An antibody Fv against the toxin CcdB

Our starting design is an antibody Fv whose heavy and light chain loops rest on the toxin CcdB from Arcobacteraceae.

The target sequence is: MAQFDVYINENNLTNQRVPYLLNVQNDILKSLNTRVVIPLVRDLKGVQGLTKELIINDEKVYLTTAQMGAVMISELKQKVVSLEDEKEEIKNSIDFLIYGF

The starting design is: VH: QVQLVQSGAEVKKPGASVKVSCKASGYTFTRGYTEWVRQAPRQGLEWMGEINLDDGSTRLNQKFKDRVTMTRDTSTSTVYMELSSLRSEDTAVYYCARGTKRAAMIYWGQGTLVTVSS VL: DIVMTQTPLSLSVTPGQPASISCRSSQSVLGLYFFESLYWYLHKPGQPPQLLIYEASIRASGVPDRFSGSGSGTDFTLKISRVEAEDVGVYYCMQIKDKPLTFGGGTKVEIK

Predicted structure:
């Protein structure tokens, strides 16, 4: 489990809209029982700002930085891909959300 | 054209068990959940629980405690719900339902009437 | 368990007139990712329930545009802009925020 790994969302209360979760938590903090994730959603209805279109498992999804939240590490079981190559854009969107710059 | 076909109506005595089947046709989902919902006469809809078709795990409404068992047979694309220790208030129409990637419980079986009478 | 309360319990409507059904939850049904975990179903006699609205406001495929859903948090409304004879039945809201999934008590819609 590494920063920028993408996981299948196995929670059937949310996975109809949110098929994947992106781990954005720094690897230094991996001893914590939680992970800060950004949801990857199937559509942008009701979502404003800080979005990026991605293709994951041949599905079009959207990174929604403003919907960042925490999950238990037990919810992050099946990795599908890493977004390490996108890390600078993801970091910039988090910096803008939190700090405005 | 997904279709869920349920087993026929049943009449049972108090204390007996009933096992309702729900067969998918048109194609078989190997992932996702089958939900069970019932409706007693002059009552609303009540969620009974669900089974994950991928691994067979279940989540059950605690109202039914240990009276409900849900199983699946992947070779026949069939899900089963068994309700034991039947009471008169278990008289209801029992539905199976499945969702799509976009919404839960969009495909419904035709319903199975279970009548519990002495 | 999240309790879903519908009002009115029944509604008698002149054909072609609007109808409005309220659903209130005992706690917020805003999901972890800030979408409303609220569904509306129509249950006609002799048929299984039919999904009308999901995520509070999105019409299911094949549902006429005279049906609309709105609301957030704990208060939700289903509107029928012009009631037709085929709209008769019992309407249920349902939350999918937490398990057990729970339905409202139903609103019977009739033509007068």
């Amino acid at each position: 489990m590494a920063q920028f790994d993408v996981y299948i969302n196995e929670n059937n209360l949310t996975n109809q809209r949110v098929p994947y979760l992106l781990n954005v938590q720094n690897d230094i903090l991996k001893s914590l029982n939680t992970r800060v994730v950004i949801p990857l959603v199937r559509d942008l209805k009701g979502v404003q700002g800080l979005t990026k279109e991605l293709i994951i498992n041949d599905e079009k999804v959207y990174l929604t930085t403003a919907q960042m939240g925490a999950v238990m590490i037990s919810e992050l079981k099946q990795k599908v891909v890493s977004l390490e190559d996108e890390k600078e854009e993801i970091k910039n969107s988090i910096d803008f959300l939190i700090y405005g710059f | 054209q997904v279709q869920l076909v349920q087993s026929g109506a049943e009449v049972k005595k108090p204390g007996a068990s009933v096992k309702v089947s729900c067969k998918a046709s048109g194609y078989t989902f190997t992932r996702g959940y089958t939900e069970w919902v019932r409706q007693a006469p002059r009552q609303g809809l009540e969620w009974m629980g669900e089974i994950n078709l991928d691994d067979g795990s279940t989540r059950l409404n605690q109202k039914f405690k240990d009276r409900v068992t849900m199983t699946r047979d992947t070779s026949t694309s069939t899900v089963y719900m068994e309700l034991s220790s039947l009471r008169s208030e278990d008289t209801a129409v029992y539905y199976c339902a499945r969702g799509t990637k976009r919404a839960a419980m969009i495909y419904w079986g035709q319903g199975t009437l279970v009548t519990v009478s002495s | 368990d999240i309790v879903m309360t519908q009002t009115p319990l029944s509604l008698s409507v002149t054909p072609g007139q609007p109808a409005s059904i309220s659903c209130r939850s005992s706690q917020s049904v805003l999901g972890l990712y800030f979408f409303e975990s609220l569904y509306w179903y129509l249950h006609k006699p002799g048929q299984p329930p039919q999904l009308l609205i999901y995520e509070a406001s999105i019409r299911a495929s094949g549902v006429p545009d005279r049906f609309s859903g709105s609301g957030s948090g704990t208060d939700f409304t289903l509107k029928i802009s012009r009631v037709e004879a085929e709209d008769v039945g019992v309407y249920y809201c349902m939350q999918i925020k937490d398990k057990p999934l729970t339905f409202g008590g139903g609103t019977k819609v009739e033509i007068k």

Residues are numbered sequentially along each chain, not by an antibody scheme. All structures and binding outcomes here are computed rather than measured.

Heavy Tyr33, heavy Glu50 and light Lys99 gather around target Asn12. Light Tyr33 lies across target Thr14, Val18, Leu21 and Pro39, while light Ser57 and Ile58 meet target Lys45. Salt bridges join heavy Arg102 to target Asp43 and light Glu55 to target Arg17.

1. Is light p.Ile58Asn likely to gain or lose affinity? It is predicted to lose affinity. Isoleucine rests against target Lys45, whereas asparagine cannot be placed reliably. A small polar side chain may offer the lysine too little surface, though the contacts cannot confirm this. We keep the starting design.

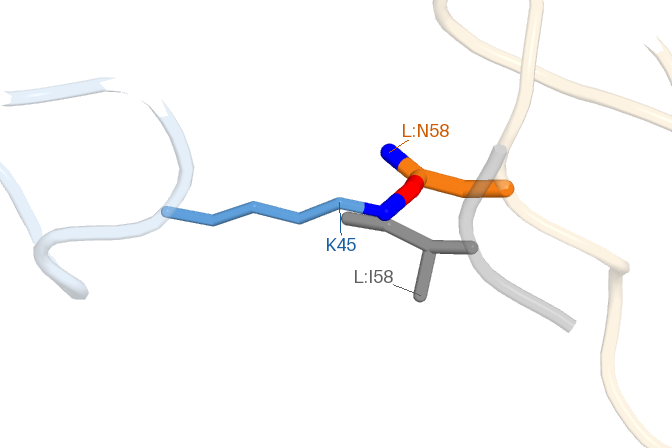
Light p.Ile58Asn is shown beside target Lys45, with the old side chain gray, the new one orange and the target blue. Here and below, any dashes link polar atoms that lie close in one sampled model; the description keeps to bonds found in a majority of the models.

2. Does light p.Lys99Tyr help, hurt or make no difference? It helps predicted binding. Tyrosine gives up lysine's hydrogen bond to target Asn12 but stays against target Leu13, a greasy neighbor that may suit a ring better. Elsewhere, heavy Glu35 gains a hydrogen bond to target Asn12, and heavy Tyr33 to the backbone of target Glu10. This becomes the best design so far.

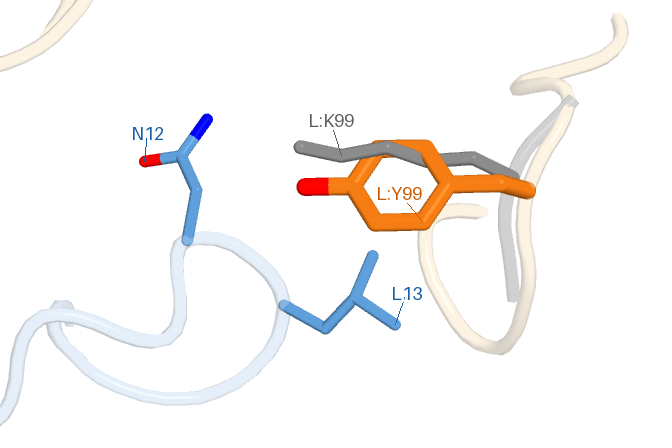
Light p.Lys99Tyr is shown with target Asn12 and Leu13.

3. Does heavy p.Lys101Glu leave affinity intact? Yes, predicted affinity is about the same. Either residue lies against target Arg42 and keeps a backbone hydrogen bond with it. Glutamate turns a salt bridge with target Glu59 into a meeting of like charges, a cost perhaps offset by the positive Arg42 nearby. Lysine stays.

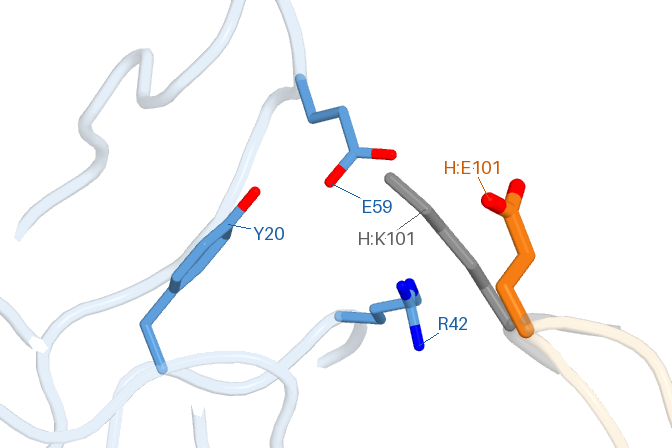
Heavy p.Lys101Glu appears among target Tyr20, Arg42 and Glu59.

4. Should we worry that light p.Ile58Leu might wreck binding? No, it is expected to leave binding alone. Leucine leans on target Lys45 as isoleucine does, suggesting that the exact branching matters little here. The replacement is not carried forward.

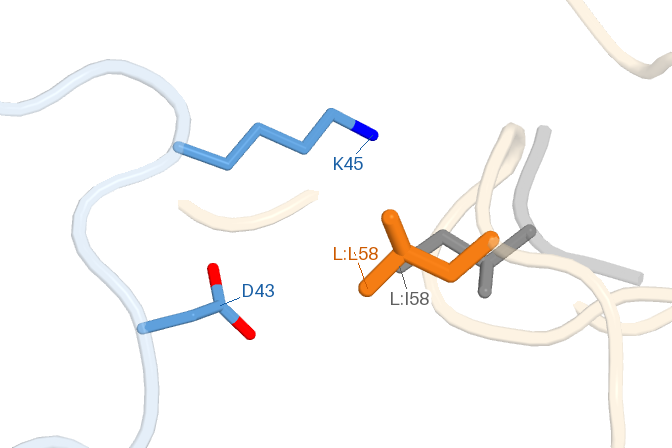
Light p.Ile58Leu is drawn with target Asp43 and Lys45.

5. Would you expect heavy p.Arg102Gly + light p.Tyr99His to gain or lose affinity? Probably neither, as modelled affinity holds. In the best design so far, heavy Arg102 only grazes target Gln16 and Arg42, and glycine instead forms a hydrogen bond between its backbone and that of Gln16. Light His99 keeps a ring against target Leu13. Both replacements may be harmless, or they may cancel, and we adopt neither.

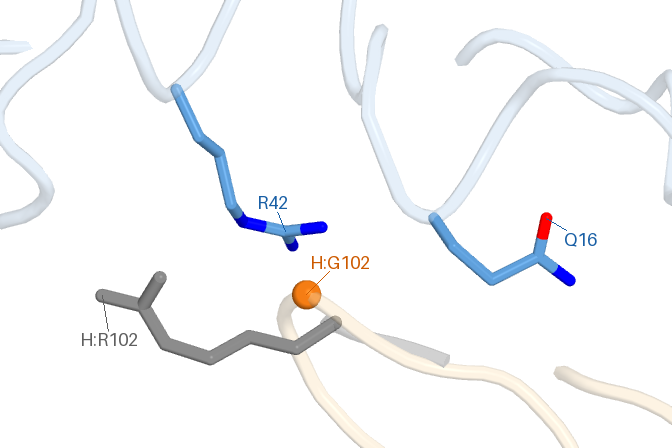
Heavy p.Arg102Gly is shown near target Gln16 and Arg42.

6. How would you rate light p.Leu101Tyr: helpful, harmful or neutral? It is predicted to be very harmful. Leucine just brushes target Leu13, and the tyrosine has no dependable modelled position. There may be no room for a bulky ring, but the contacts do not establish the cause. Leucine stays.

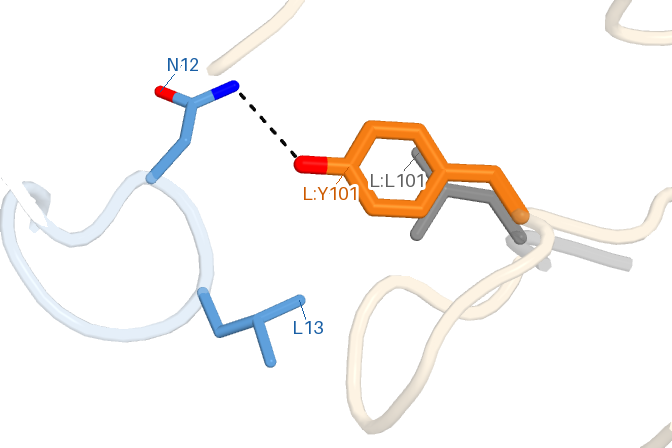
Light p.Leu101Tyr appears with target Asn12 and Leu13.

7. Is affinity unchanged by light p.Gly31Asn + light p.Leu32Arg? No, predicted affinity rises sharply. Before, the glycine has no lasting contact and the leucine hardly reaches target Thr14. Now light Asn31 settles against Thr14, while light Arg32 hydrogen bonds to the backbone of target Ala70 and forms a salt bridge with target Glu75. Arginine's length and charge plausibly bring this acidic patch within reach, although this round cannot divide the credit. Both replacements join the best design so far.

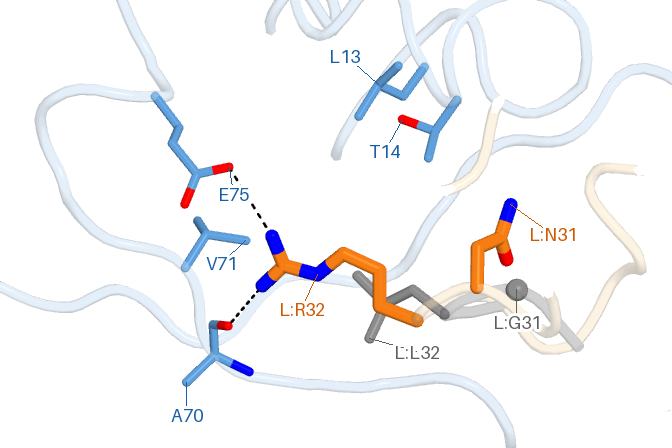
Light p.Gly31Asn + light p.Leu32Arg are shown with target Leu13, Thr14, Ala70, Val71 and Glu75.

8. Is there reason to fear light p.Ser57Gly? No, computed binding hardly moves. Serine hydrogen bonds to target Lys45, and glycine makes no steady contact. Water may satisfy the lysine about as well as serine does, leaving that bond worth little. We retain serine.

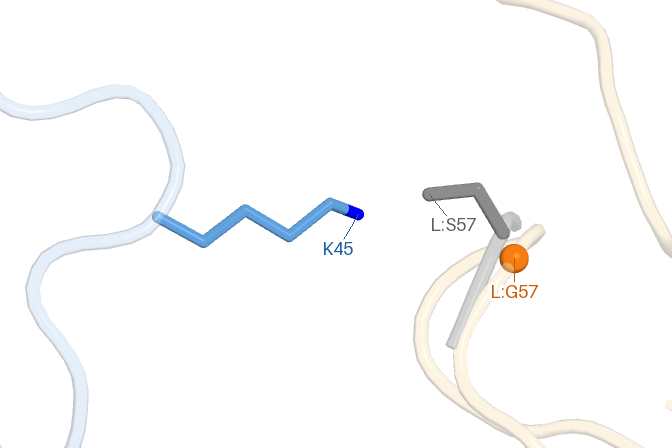
Light p.Ser57Gly is drawn beside target Lys45.

9. Will light p.Ile58Glu raise or lower affinity? Neither, according to the prediction. Glutamate preserves the packing against target Lys45 and adds a salt bridge to it. However, light Arg32 loses its bridge to target Glu75, and heavy Asp54 comes near the similarly charged target Glu10. The gain and losses may balance, and isoleucine stays.

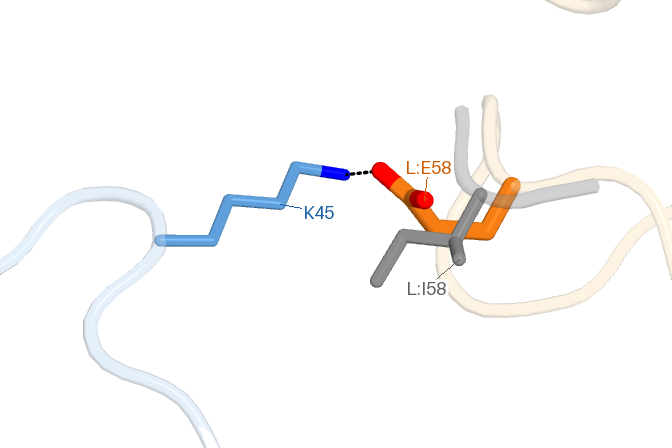
Light p.Ile58Glu is shown with target Lys45.

10. Does light p.Tyr33Ala help, hurt or do nothing? It hurts predicted binding. Tyrosine covers target Thr14, Val18, Leu21 and Pro39, and alanine holds on to none of them. Uncovering this largely hydrophobic patch is the likely cause, though light Arg32 also loses its bridge to target Glu75, and light Ile58 its packing against target Lys45. We keep tyrosine.

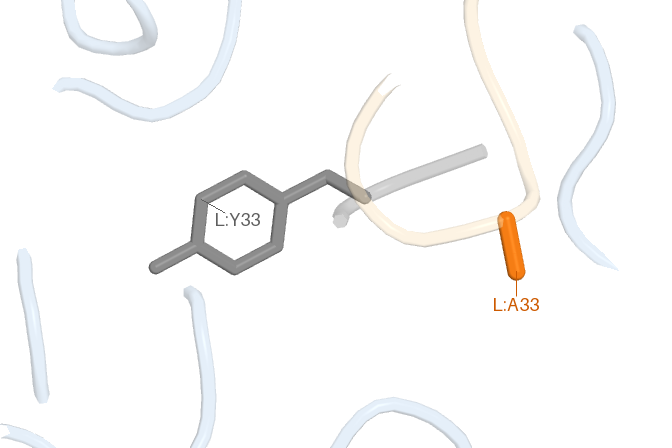
Light p.Tyr33Ala is shown with the old binder laid onto the new pose and no target residue close enough to draw.

11. Does heavy p.Arg31Glu + light p.Ile96Leu preserve affinity? Yes, modelled affinity is intact. Heavy Arg31 only skims target Ile8 and Gln78, so little seems lost when glutamate makes no stable contact. At light position 96, leucine takes over isoleucine's hydrophobic contact with target Leu13. Neither replacement goes forward.

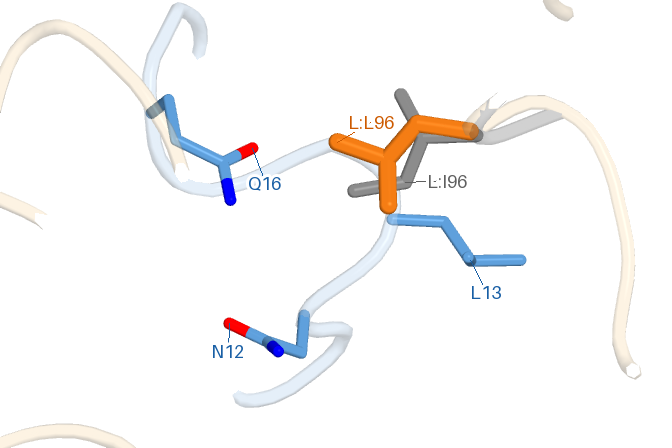
Light p.Ile96Leu appears with target Asn12, Leu13 and Gln16.

12. Should we be concerned that heavy p.Ala104Phe will spoil binding? No, it is predicted to enhance it. Alanine scarcely meets target Gln16, whereas phenylalanine presses against both Gln16 and target Asn12, and light Phe35 gains contact with target Val18. The added packing apparently outweighs the hydrogen bonds lost from heavy Glu35 to target Asn12 and from light Ser57 to target Lys45. This is now the best design so far.

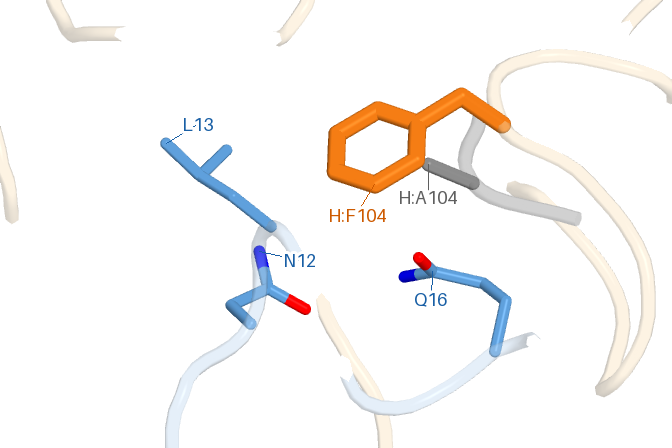
Heavy p.Ala104Phe is shown with target Asn12, Leu13 and Gln16.

13. Is heavy p.Phe104Leu likely to gain or lose affinity? Likely neither, with predicted affinity holding steady. Leucine keeps the contact with target Gln16 but releases target Asn12, which regains its hydrogen bond with heavy Glu35. A sizeable hydrophobic side chain seems sufficient, aromatic or not. Phenylalanine stays.

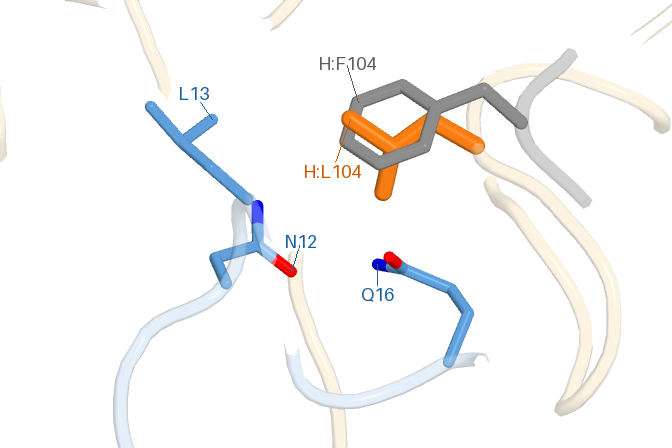
Heavy p.Phe104Leu is drawn with target Asn12, Leu13 and Gln16.

14. Is heavy p.Glu50Gln + light p.Arg32Phe helpful, harmful or neutral? It harms computed binding. At heavy position 50, a hydrogen bond to target Asn12 fades to a glancing contact. Light Phe32 rests on target Val71, but lacks arginine's hydrogen bond to target Ala70 and salt bridge to target Glu75. Either replacement could be responsible, and both are set aside.

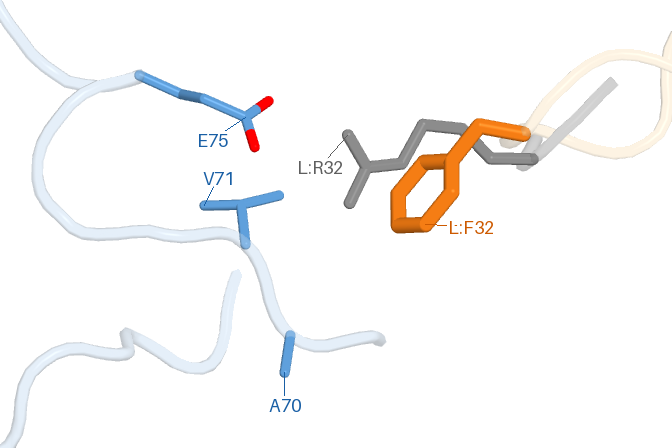
Light p.Arg32Phe appears with target Ala70, Val71 and Glu75.

15. Does light p.Arg32Tyr leave affinity intact? No, predicted affinity drops. Tyrosine still hydrogen bonds to the backbone of target Ala70, but being uncharged, it cannot form the salt bridge with target Glu75. This suggests that arginine's charge contributes something beyond that hydrogen bond. Arginine stays.

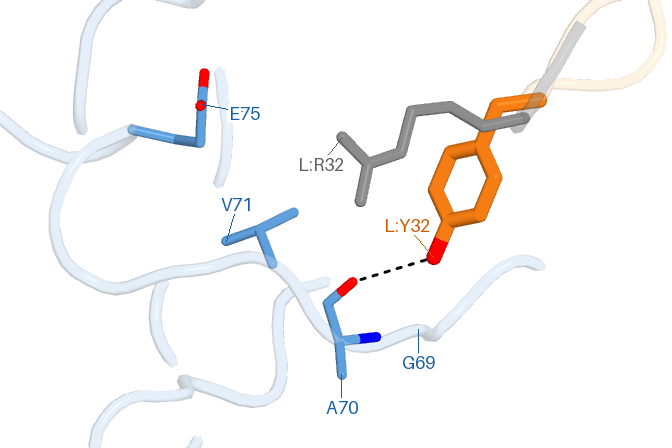
Light p.Arg32Tyr is shown with target Gly69, Ala70, Val71 and Glu75.

The best design overall comes from round 12 and carries heavy p.Ala104Phe + light p.Gly31Asn + light p.Leu32Arg + light p.Lys99Tyr. It is predicted to bind far better than the start. Its interface is modelled with confidence, and in it light Tyr99 also hydrogen bonds to target Asn12.

Its sequence is: VH: QVQLVQSGAEVKKPGASVKVSCKASGYTFTRGYTEWVRQAPRQGLEWMGEINLDDGSTRLNQKFKDRVTMTRDTSTSTVYMELSSLRSEDTAVYYCARGTKRAFMIYWGQGTLVTVSS VL: DIVMTQTPLSLSVTPGQPASISCRSSQSVLNRYFFESLYWYLHKPGQPPQLLIYEASIRASGVPDRFSGSGSGTDFTLKISRVEAEDVGVYYCMQIKDYPLTFGGGTKVEIK

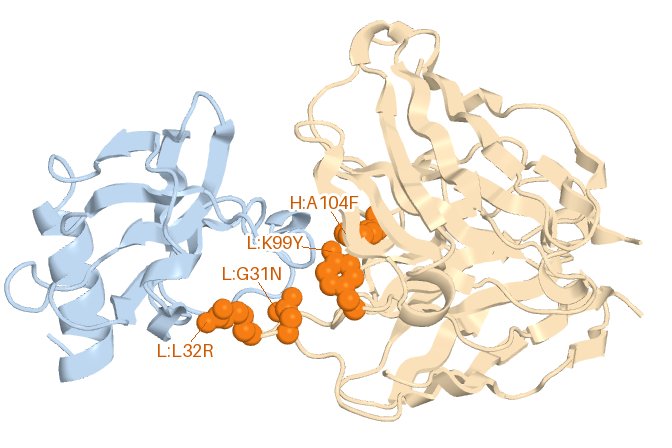
The whole final complex shows the target in pale blue and the binder in pale orange, with side chains that differ from the start as orange spheres.

So what does this target want from a binder? The predictions favor tyrosine at light 33 to cover the patch around target Val18, and arginine at light 32 to reach target Ala70 and Glu75, accompanied by light Asn31 against target Thr14. Around target Asn12, Leu13 and Gln16, they favor a ring such as tyrosine at light 99 and a substantial hydrophobic residue, phenylalanine or leucine, at heavy 104. Heavy Glu50 seems worth keeping for its hydrogen bond, although it is never changed alone.

Light 58 accepts isoleucine, leucine or glutamate, each lying against target Lys45, and light 57 and heavy 101 tolerate the replacements tried. The predictions argue against asparagine at light 58, alanine at light 33, an uncharged ring at light 32 and, most strongly, tyrosine at light 101.